# Fitting a nanobody to MraZ

One glutamate stood out on a helix of our target, the bacterial transcriptional regulator MraZ: a negative charge right beside a hydrophobic patch. We followed a nanobody at this site as a script mutated it. Every structure and every shift in binding came from computation, with nothing measured.

The target: MLIGEYTGKVGEKKRVSLPSKFREELGDEIILTRGYEDALIVVNKKLWESIASEVMNGSFIDKNIRDTSRFLVGGAKEIELDTQGRFVIPQALFEHADLDDEVVFIGLVNWIEIWDKKKWEERLEYLKENSDKIASEISKMNKQVNG

The starting nanobody: EVQLVESGGGLVQPGGSLRLSCAASGFPIEFVPLSWVRQAPGKGLEWIGRIETTGSTYYNPSLKSLVTISRDNSKNTLYLQMNSLRAEDTATYYCARGSIIAALMGGPDAYALAYWGQGTTVTVSS

Here is the predicted structure of the unmutated complex.
């Protein structure tokens, strides 16, 4: 189970260290791609294959399917960890998430997000200010999963 | 391709028990929330419950004491245990899942049920 927040520094050539707890849980085949809300996502191969399969089951005539493919699949890269658990963030992904000198790794059970640290702090402030509204929406969703 | 195939339905006496299975293929079941839904003859859909990716379960409050949802990730199979069955539990029972991509996007569509099985019919009759 991928959980917790871990701060990291961006090194030379846009290297970052994958937190050791996340490295242990993700295994050897790790995909980095664009996430929503100006973040990156890190997934293992099994989850990636499910994402890719869901895209492939859509009609490529449908513009939304093509745009989803461009967003998630077109930016995807299998990352290679060095012996110290570090990887390079490609320039296009670095720019997508507007990364600077510090990042935050956030475990979301089955995947990881990578955020610019300052942007994450702003997002966390929003979450704290809106916690009651967010909890109310989750309660509504749990009552309304009736197909 | 994503497929969900329900089985284990049939005729059962009032007060009896039954376990339904939902065999999933095309995705590992641990990566998405999975739901059980039923439809009695001539009625609308009624949500039974959901198992989250964490294994946490949520139930329709009116059914909570009668049902248990579980899964076996090694068999890629979802289960619904039903106890103390009554005539009003006669229905077609479906398993369903949401979209992985919608879950990544967030918002209310993350729990929308996009993929459904064919259903298995349970008849509670003396």
């Amino acid at each position: 189970m991928l959980i917790g927040e871990y701060t990291g520094k961006v090194g030379e050539k846009k290297r970052v260290s994958l937190p050791s707890k996340f490295r242990e849980e993700l295994g050897d085949e790790i995909i980095l791609t664009r996430g929503y809300e100006d973040a990156l996502i890190v997934v293992n191969k099994k989850l990636w294959e499910s994402i890719a399969s869901e895209v492939m089951n859509g009609s490529f005539i449908d513009k939304n399917i093509r745009d989803t493919s461009r967003f998630l699949v077109g930016g995807a890269k299998e990352i290679e960890l060095d012996t110290q658990g570090r990887f390079v963030i490609p320039q296009a992904l670095f720019e997508h998430a507007d990364l600077d000198d510090e990042v935050v790794f956030i475990g979301l059970v089955n995947w990881i997000e990578i955020w610019d640290k300052k942007k994450w702090e702003e997002r966390l402030e929003y979450l704290k200010e809106n916690s009651d509204k967010i909890a109310s929406e989750i309660s509504k969703m749990n009552k309304q999963v009736n197909g | 391709e994503v497929q969900l195939v329900e089985s284990g339905g049939g005729l059962v006496q009032p007060g009896g028990s039954l376990r339904l299975s939902c065999a999933a293929s095309g995705f590992p079941i641990e990566f998405v929330p999975l739901s059980w839904v039923r439809q009695a003859p001539g009625k609308g859909l009624e949500w039974i419950g959901r198992i989250e990716t964490t294994g946490s379960t949520y139930y329709n409050p009116s059914l909570k004491s009668l049902v248990t949802i579980s899964r076996d990730n090694s068999k890629n199979t979802l289960y619904l245990q039903m106890n103390s069955l009554r005539a009003e539990d006669t229905a077609t029972y479906y398993c369903a899942r949401g979209s992985i991509i919608a879950a990544l996007m967030g918002g209310p569509d993350a729990y929308a049920l996009a993929y459904w099985g064919q259903g298995t019919t349970v008849t509670v009759s003396s």

That glutamate, Glu54, initially made polar contacts with Arg97, Ser99, Ile100 and Ile101 in the binder's third binding loop, CDR3. Numbering here ran sequentially along each chain.

## 1. Histidine at 101

With histidine in place of Ile101, the design ranked worse than the start. Isoleucine had nestled against the target's Glu54, Val55, Thr68 and Leu72, mostly nonpolar company that probably suited a polar ring poorly. The mutant could not be placed reliably.

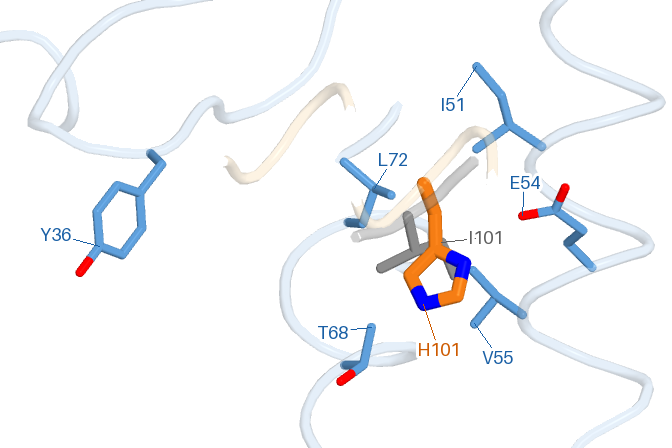
Histidine (orange) in place of Ile101 (gray), with target residues in blue, including Glu54, Val55 and Leu72. In every panel, a dashed line is a polar contact in that particular model; the text counts only contacts that most of the models share.

## 2. Glutamine at 31, threonine at 101

Glutamine in place of Phe31, with threonine in place of Ile101, weakened the modelled interaction. In CDR1, Phe31 had rested on the target's Lys46, Leu47 and Asn110. No dependable structure emerged, and since both mutations gave up hydrophobic surface, either could have been responsible.

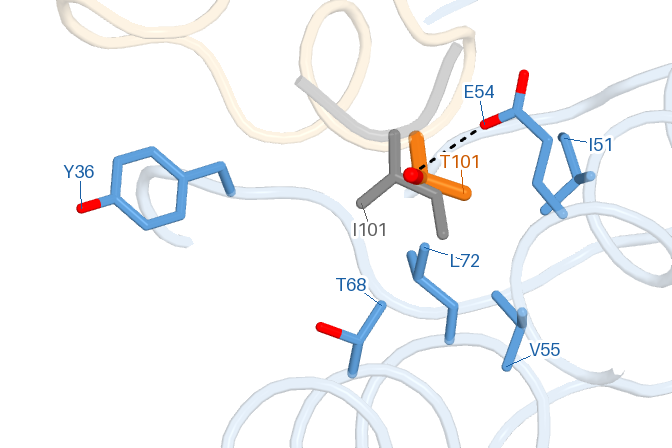
Threonine in place of Ile101, with target Glu54, Thr68 and Leu72.

## 3. Valine at 103

Valine in place of Ala103 was predicted to improve binding, and this design became the current lead. Alanine had only grazed the target's Trp111, whereas valine packed against it. Two extra methyl groups apparently brought this part of CDR3 within reach of the aromatic ring.

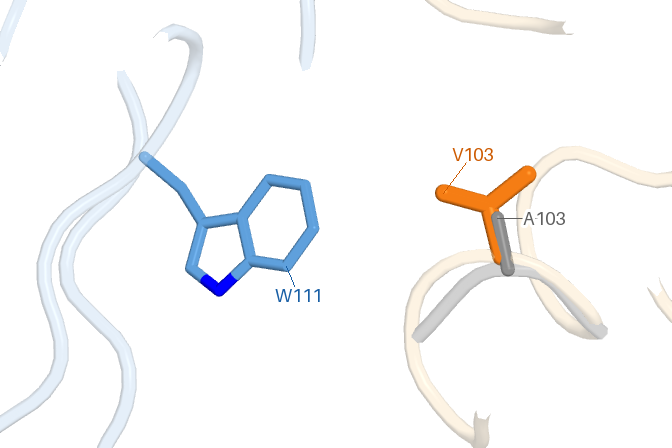
Valine in place of Ala103, with target Trp111.

## 4. Tyrosine at 112

Tyrosine in place of Ala112 left the ranking about the same and was dropped. Neither CDR3 residue made lasting contact with the target, though the binder's Ile101 lost its backbone hydrogen bond to target Glu54.

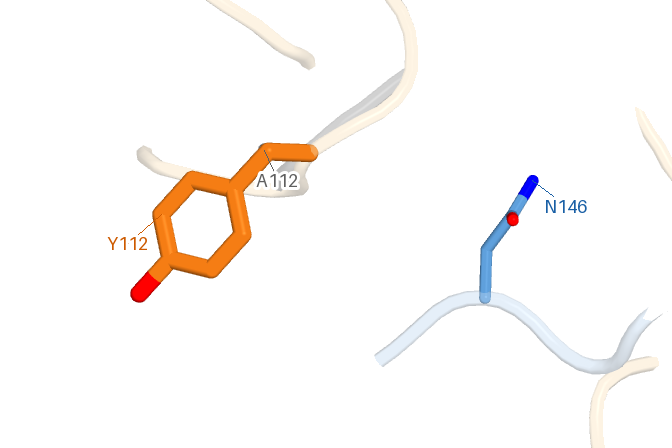
Tyrosine in place of Ala112, with target Asn146.

## 5. Isoleucine at 104, leucine at 107

With isoleucine in place of Leu104 and leucine in place of Gly107, the modelled interface improved, and both CDR3 mutations were kept. Position 104 retained the target's Ile41, Ile51 and Trp111 while trading Tyr36 for Leu47. Glycine had brushed target Met141; leucine settled on Thr68. The binder's Ile101 and Met105 also gained contacts, suggesting fuller hydrophobic packing, though neither mutation could take the credit alone.

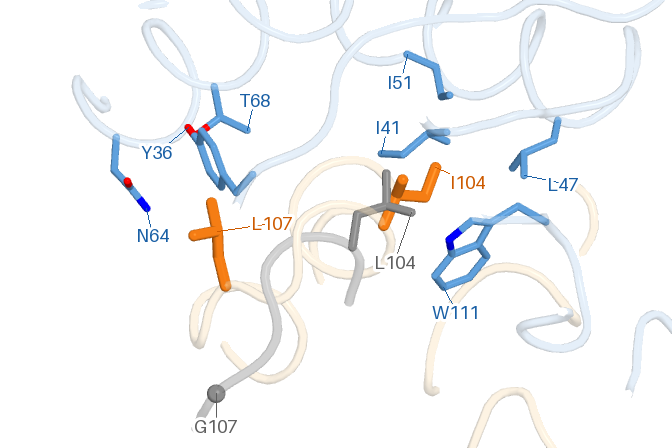
Isoleucine in place of Leu104 and leucine in place of Gly107, with target Leu47, Ile51 and Thr68.

## 6. Aspartate at 99, arginine at 109

Aspartate in place of Ser99 and arginine in place of Asp109, both in CDR3, ranked far worse than the current lead. Serine had hydrogen-bonded to target Glu54, which an aspartate might repel. Asp109 had lain against target Ile65, near the like-charged Asp62. Without a trustworthy new pose, any benefit or cost of arginine there remained unknown.

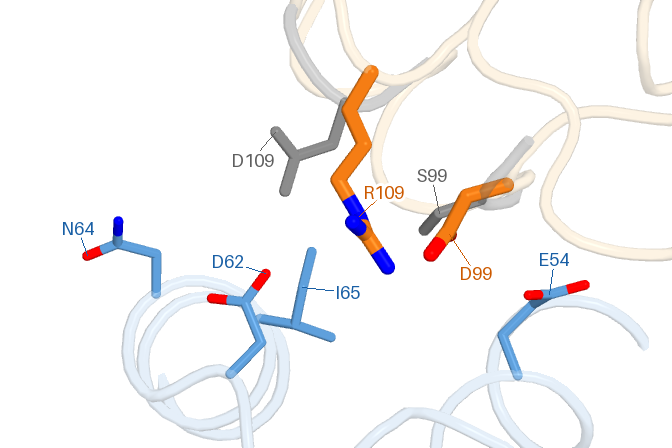
Aspartate in place of Ser99 and arginine in place of Asp109, with target Glu54, Asp62 and Ile65.

## 7. Serine at 53, glycine at 111

Serine in place of Thr53, with glycine in place of Tyr111, left predicted binding essentially unchanged, and neither was retained. Position 53, in CDR2, skimmed target Asn110 either way. The binder's Tyr111, in CDR3, had no stable contact in the current lead, perhaps explaining why its ring was dispensable.

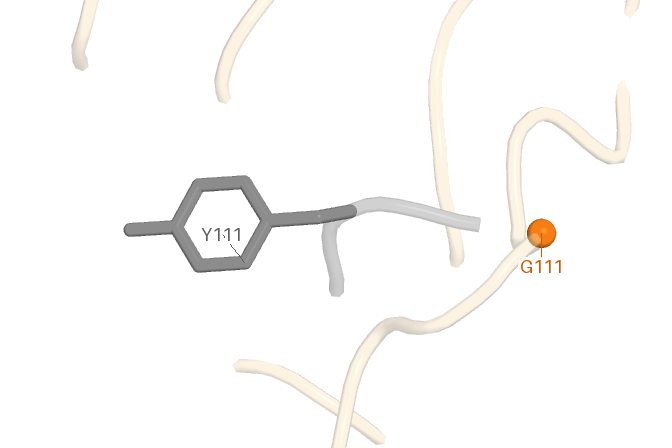
Glycine in place of Tyr111, with the old binder overlaid on the new pose.

## 8. Alanine at 33

Alanine in place of Pro33 was predicted to impair binding. Neither residue consistently touched the target, so the contacts did not explain this. Proline may have helped hold CDR1 in shape.

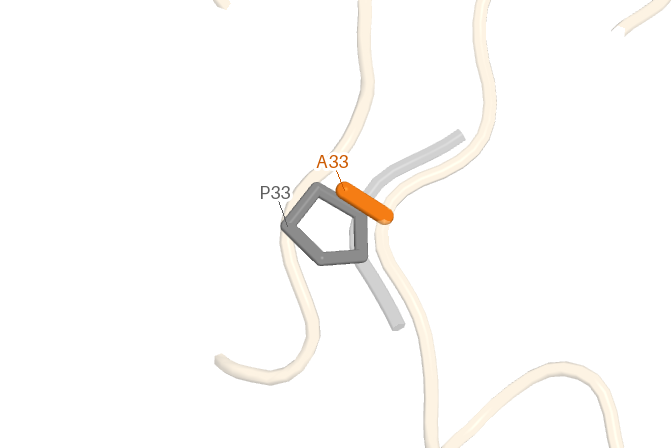
Alanine in place of Pro33, with no target residue close enough to show.

## 9. Tryptophan at 28, tyrosine at 101

With tryptophan in place of Pro28 and tyrosine in place of Ile101, the modelled interaction got much weaker. Pro28, in CDR1, had leaned on target Lys46, and Ile101 on Ile51, Glu54, Thr68 and Leu72. Either bulky ring might have crowded the interface, but the new arrangement was too uncertain to tell.

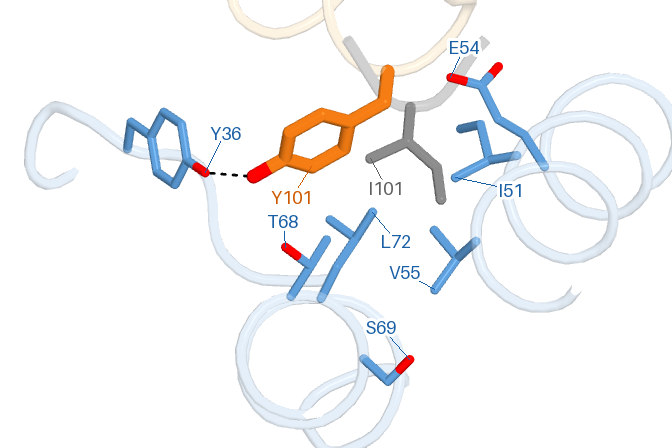
Tyrosine in place of Ile101, with target Ile51, Glu54 and Leu72.

## 10. Tyrosine at 27, valine at 107

Tyrosine in place of Phe27 and valine in place of Leu107 made the modelled interface deteriorate sharply. Both CDR1 rings merely grazed target Ser50. Valine, however, lost leucine's contact with target Thr68, and the binder's Ile104 and Met105 shed some packing. That suggested valine was too short, although the mutations were not tested separately.

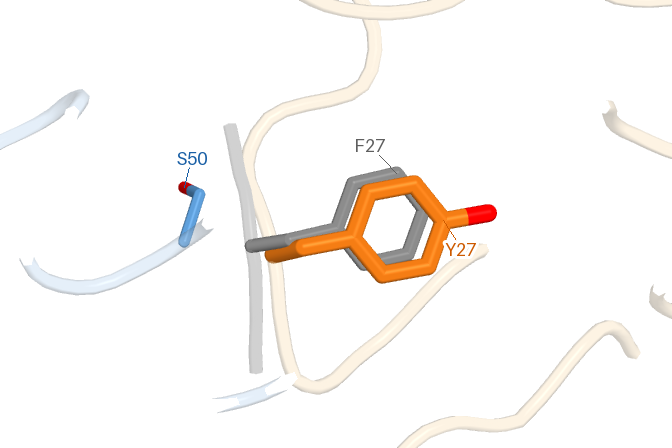
Tyrosine in place of Phe27, with target Ser50.

## 11. Tyrosine at 97

Tyrosine in place of Arg97 ranked worse. At the base of CDR3, arginine had formed a salt bridge with target Glu54, while neutral tyrosine found no steady partner. Extra packing by the binder's Ile100 apparently could not make up for the lost charge pair.

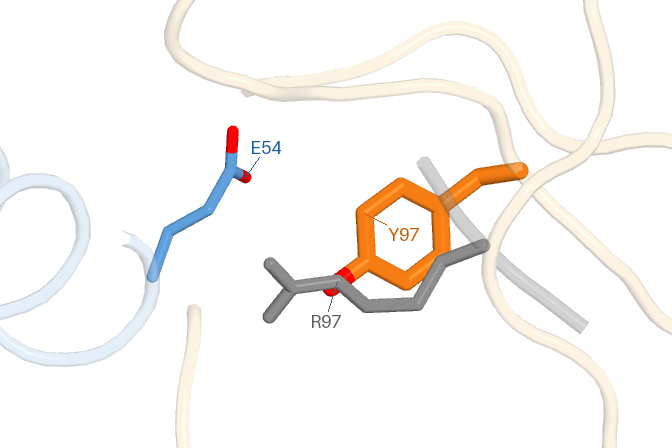
Tyrosine in place of Arg97, with target Glu54.

## 12. Aspartate at 58

Aspartate in place of Tyr58 ranked about level with the current lead, which stayed. A glancing CDR2 contact with target Asn142 became a hydrogen bond, whose value may have been offset by the cost of pulling water away from a charge.

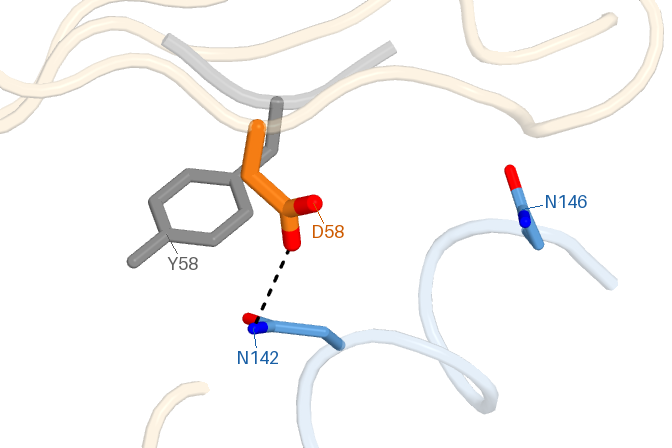
Aspartate in place of Tyr58, with target Asn142 and Asn146.

## 13. Glycine at 28, aspartate at 58

When glycine in place of Pro28 accompanied aspartate in place of Tyr58, the modelled interaction got stronger, and both were carried forward. Proline's packing on target Lys46 gave way to a backbone hydrogen bond with Ser50, and the binder's Gly26 gained one with target Ser53. Asp58 only brushed target Asn146. Since aspartate alone had changed little, glycine probably drove the gain, perhaps by freeing the CDR1 backbone to meet the helix.

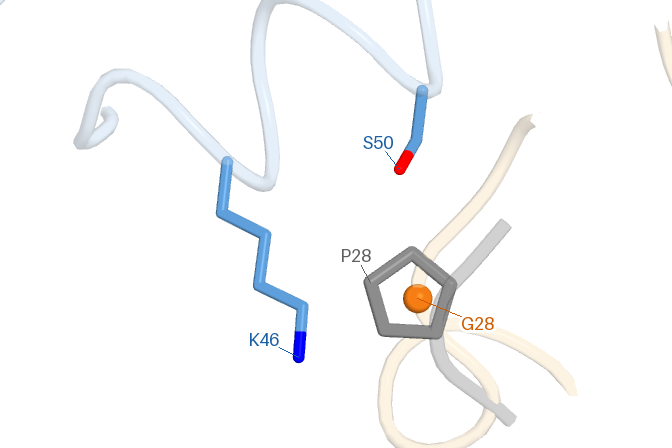
Glycine in place of Pro28, with target Lys46 and Ser50.

## 14. Proline at 106

Proline in place of Gly106 made little difference to predicted binding and was set aside. Neither residue engaged the target steadily, and CDR3 seemed to tolerate the stiffening, although its Asp109 slipped off target Ile65.

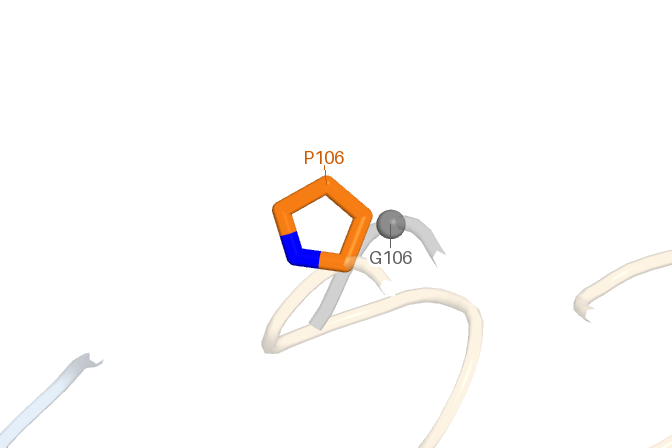
Proline in place of Gly106, with no target residue in view.

## 15. Arginine at 58

With arginine in place of Asp58, the ranking held roughly steady, so aspartate stayed. Arginine lay against target Asn142, where aspartate had grazed Asn146. This CDR2 position appeared indifferent to charge.

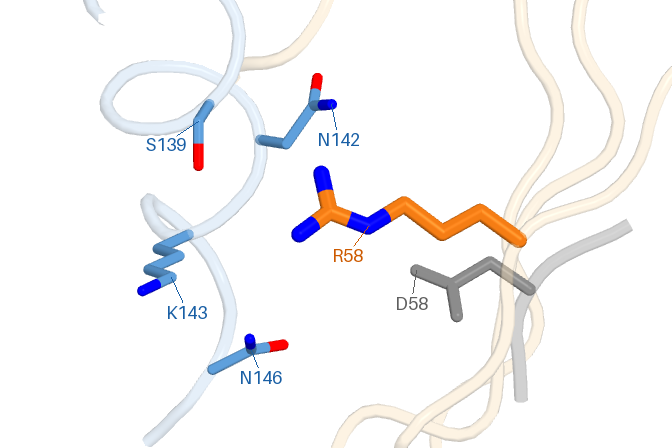
Arginine in place of Asp58, with target Asn142, Lys143 and Asn146.

## 16. Proline at 98

Proline in place of Gly98 ranked better and joined the current lead. Glycine had lightly touched target Glu54, and proline made no lasting contact. Elsewhere, the binder's Val2 gained a backbone hydrogen bond to target Asn57, and binder Tyr115 packed against Glu54. The binder's Asp109 no longer sat near the like charge of target Asp62, though some packing on target Ile65 and Val145 was lost. The benefit was probably indirect, through the shape of CDR3.

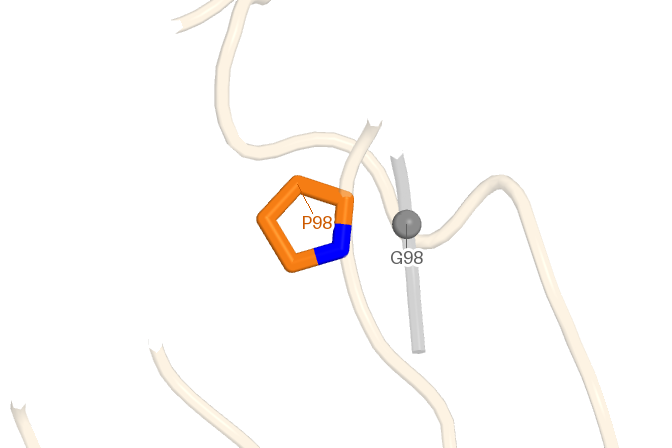
Proline in place of Gly98, with no target residue near enough to draw.

## 17. Methionine at 34, serine at 53

Methionine in place of Leu34 and serine in place of Thr53 left the modelled interaction about as strong as before, and neither was kept. Position 34, in CDR1, had no steady target contact either way. Serine turned a faint contact with target Asn110 into a hydrogen bond, while the binder's framework Trp47 lost its packing on target Val145.

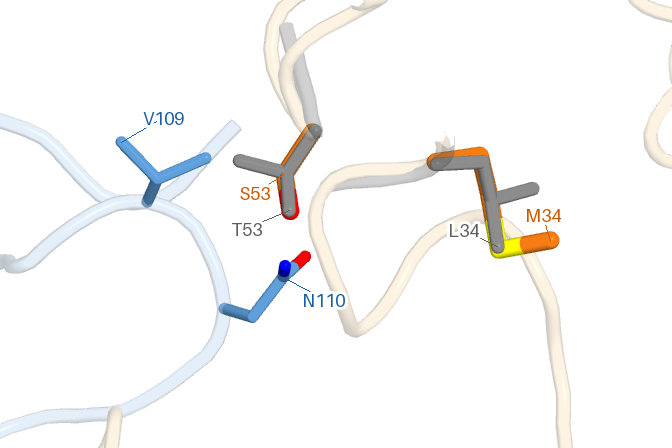
Methionine in place of Leu34 and serine in place of Thr53, with target Val109 and Asn110.

## What MraZ wanted from a binder

Design 16 was the best overall, carrying Gly28, Asp58, Pro98, Val103, Ile104 and Leu107. It ranked far better than the start, and its interface was predicted with moderate confidence.

Its sequence: EVQLVESGGGLVQPGGSLRLSCAASGFGIEFVPLSWVRQAPGKGLEWIGRIETTGSTDYNPSLKSLVTISRDNSKNTLYLQMNSLRAEDTATYYCARPSIIAVIMGLPDAYALAYWGQGTTVTVSS

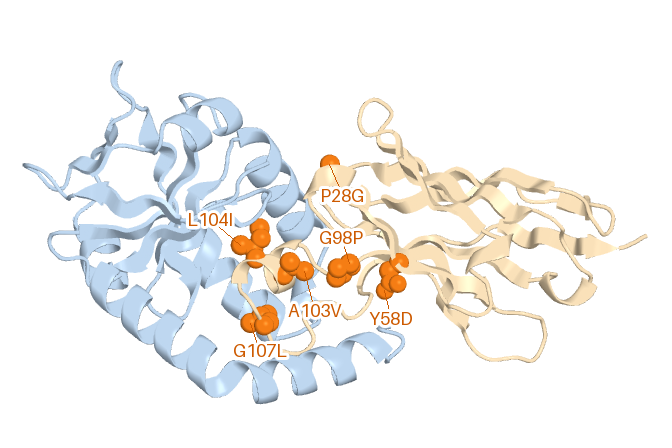
The final complex, with the target pale blue, the binder pale orange and the mutated side chains as orange spheres.

The predictions favored a CDR3 that did two jobs. It met the target's Glu54 with a positive Arg97, a neutral hydrogen-bonding Ser99 and the backbone at 100 and 101. It also covered the neighboring hydrophobic patch with nonpolar side chains: Ile101, Val103, Ile104, Met105 and Leu107. CDR1 added the aromatic Phe31 and backbone hydrogen bonds around a flexible Gly28, while prolines at 33 and 98 seemed to help through loop shape.

The predictions argued against removing Arg97 or Pro33, or putting histidine at 101. Less directly, through paired mutations, they disfavored other polar or bulky residues at 101, an acid at 99 and a shorter side chain at 107. New hydrogen bonds from 53 and 58 brought no clear predicted gain.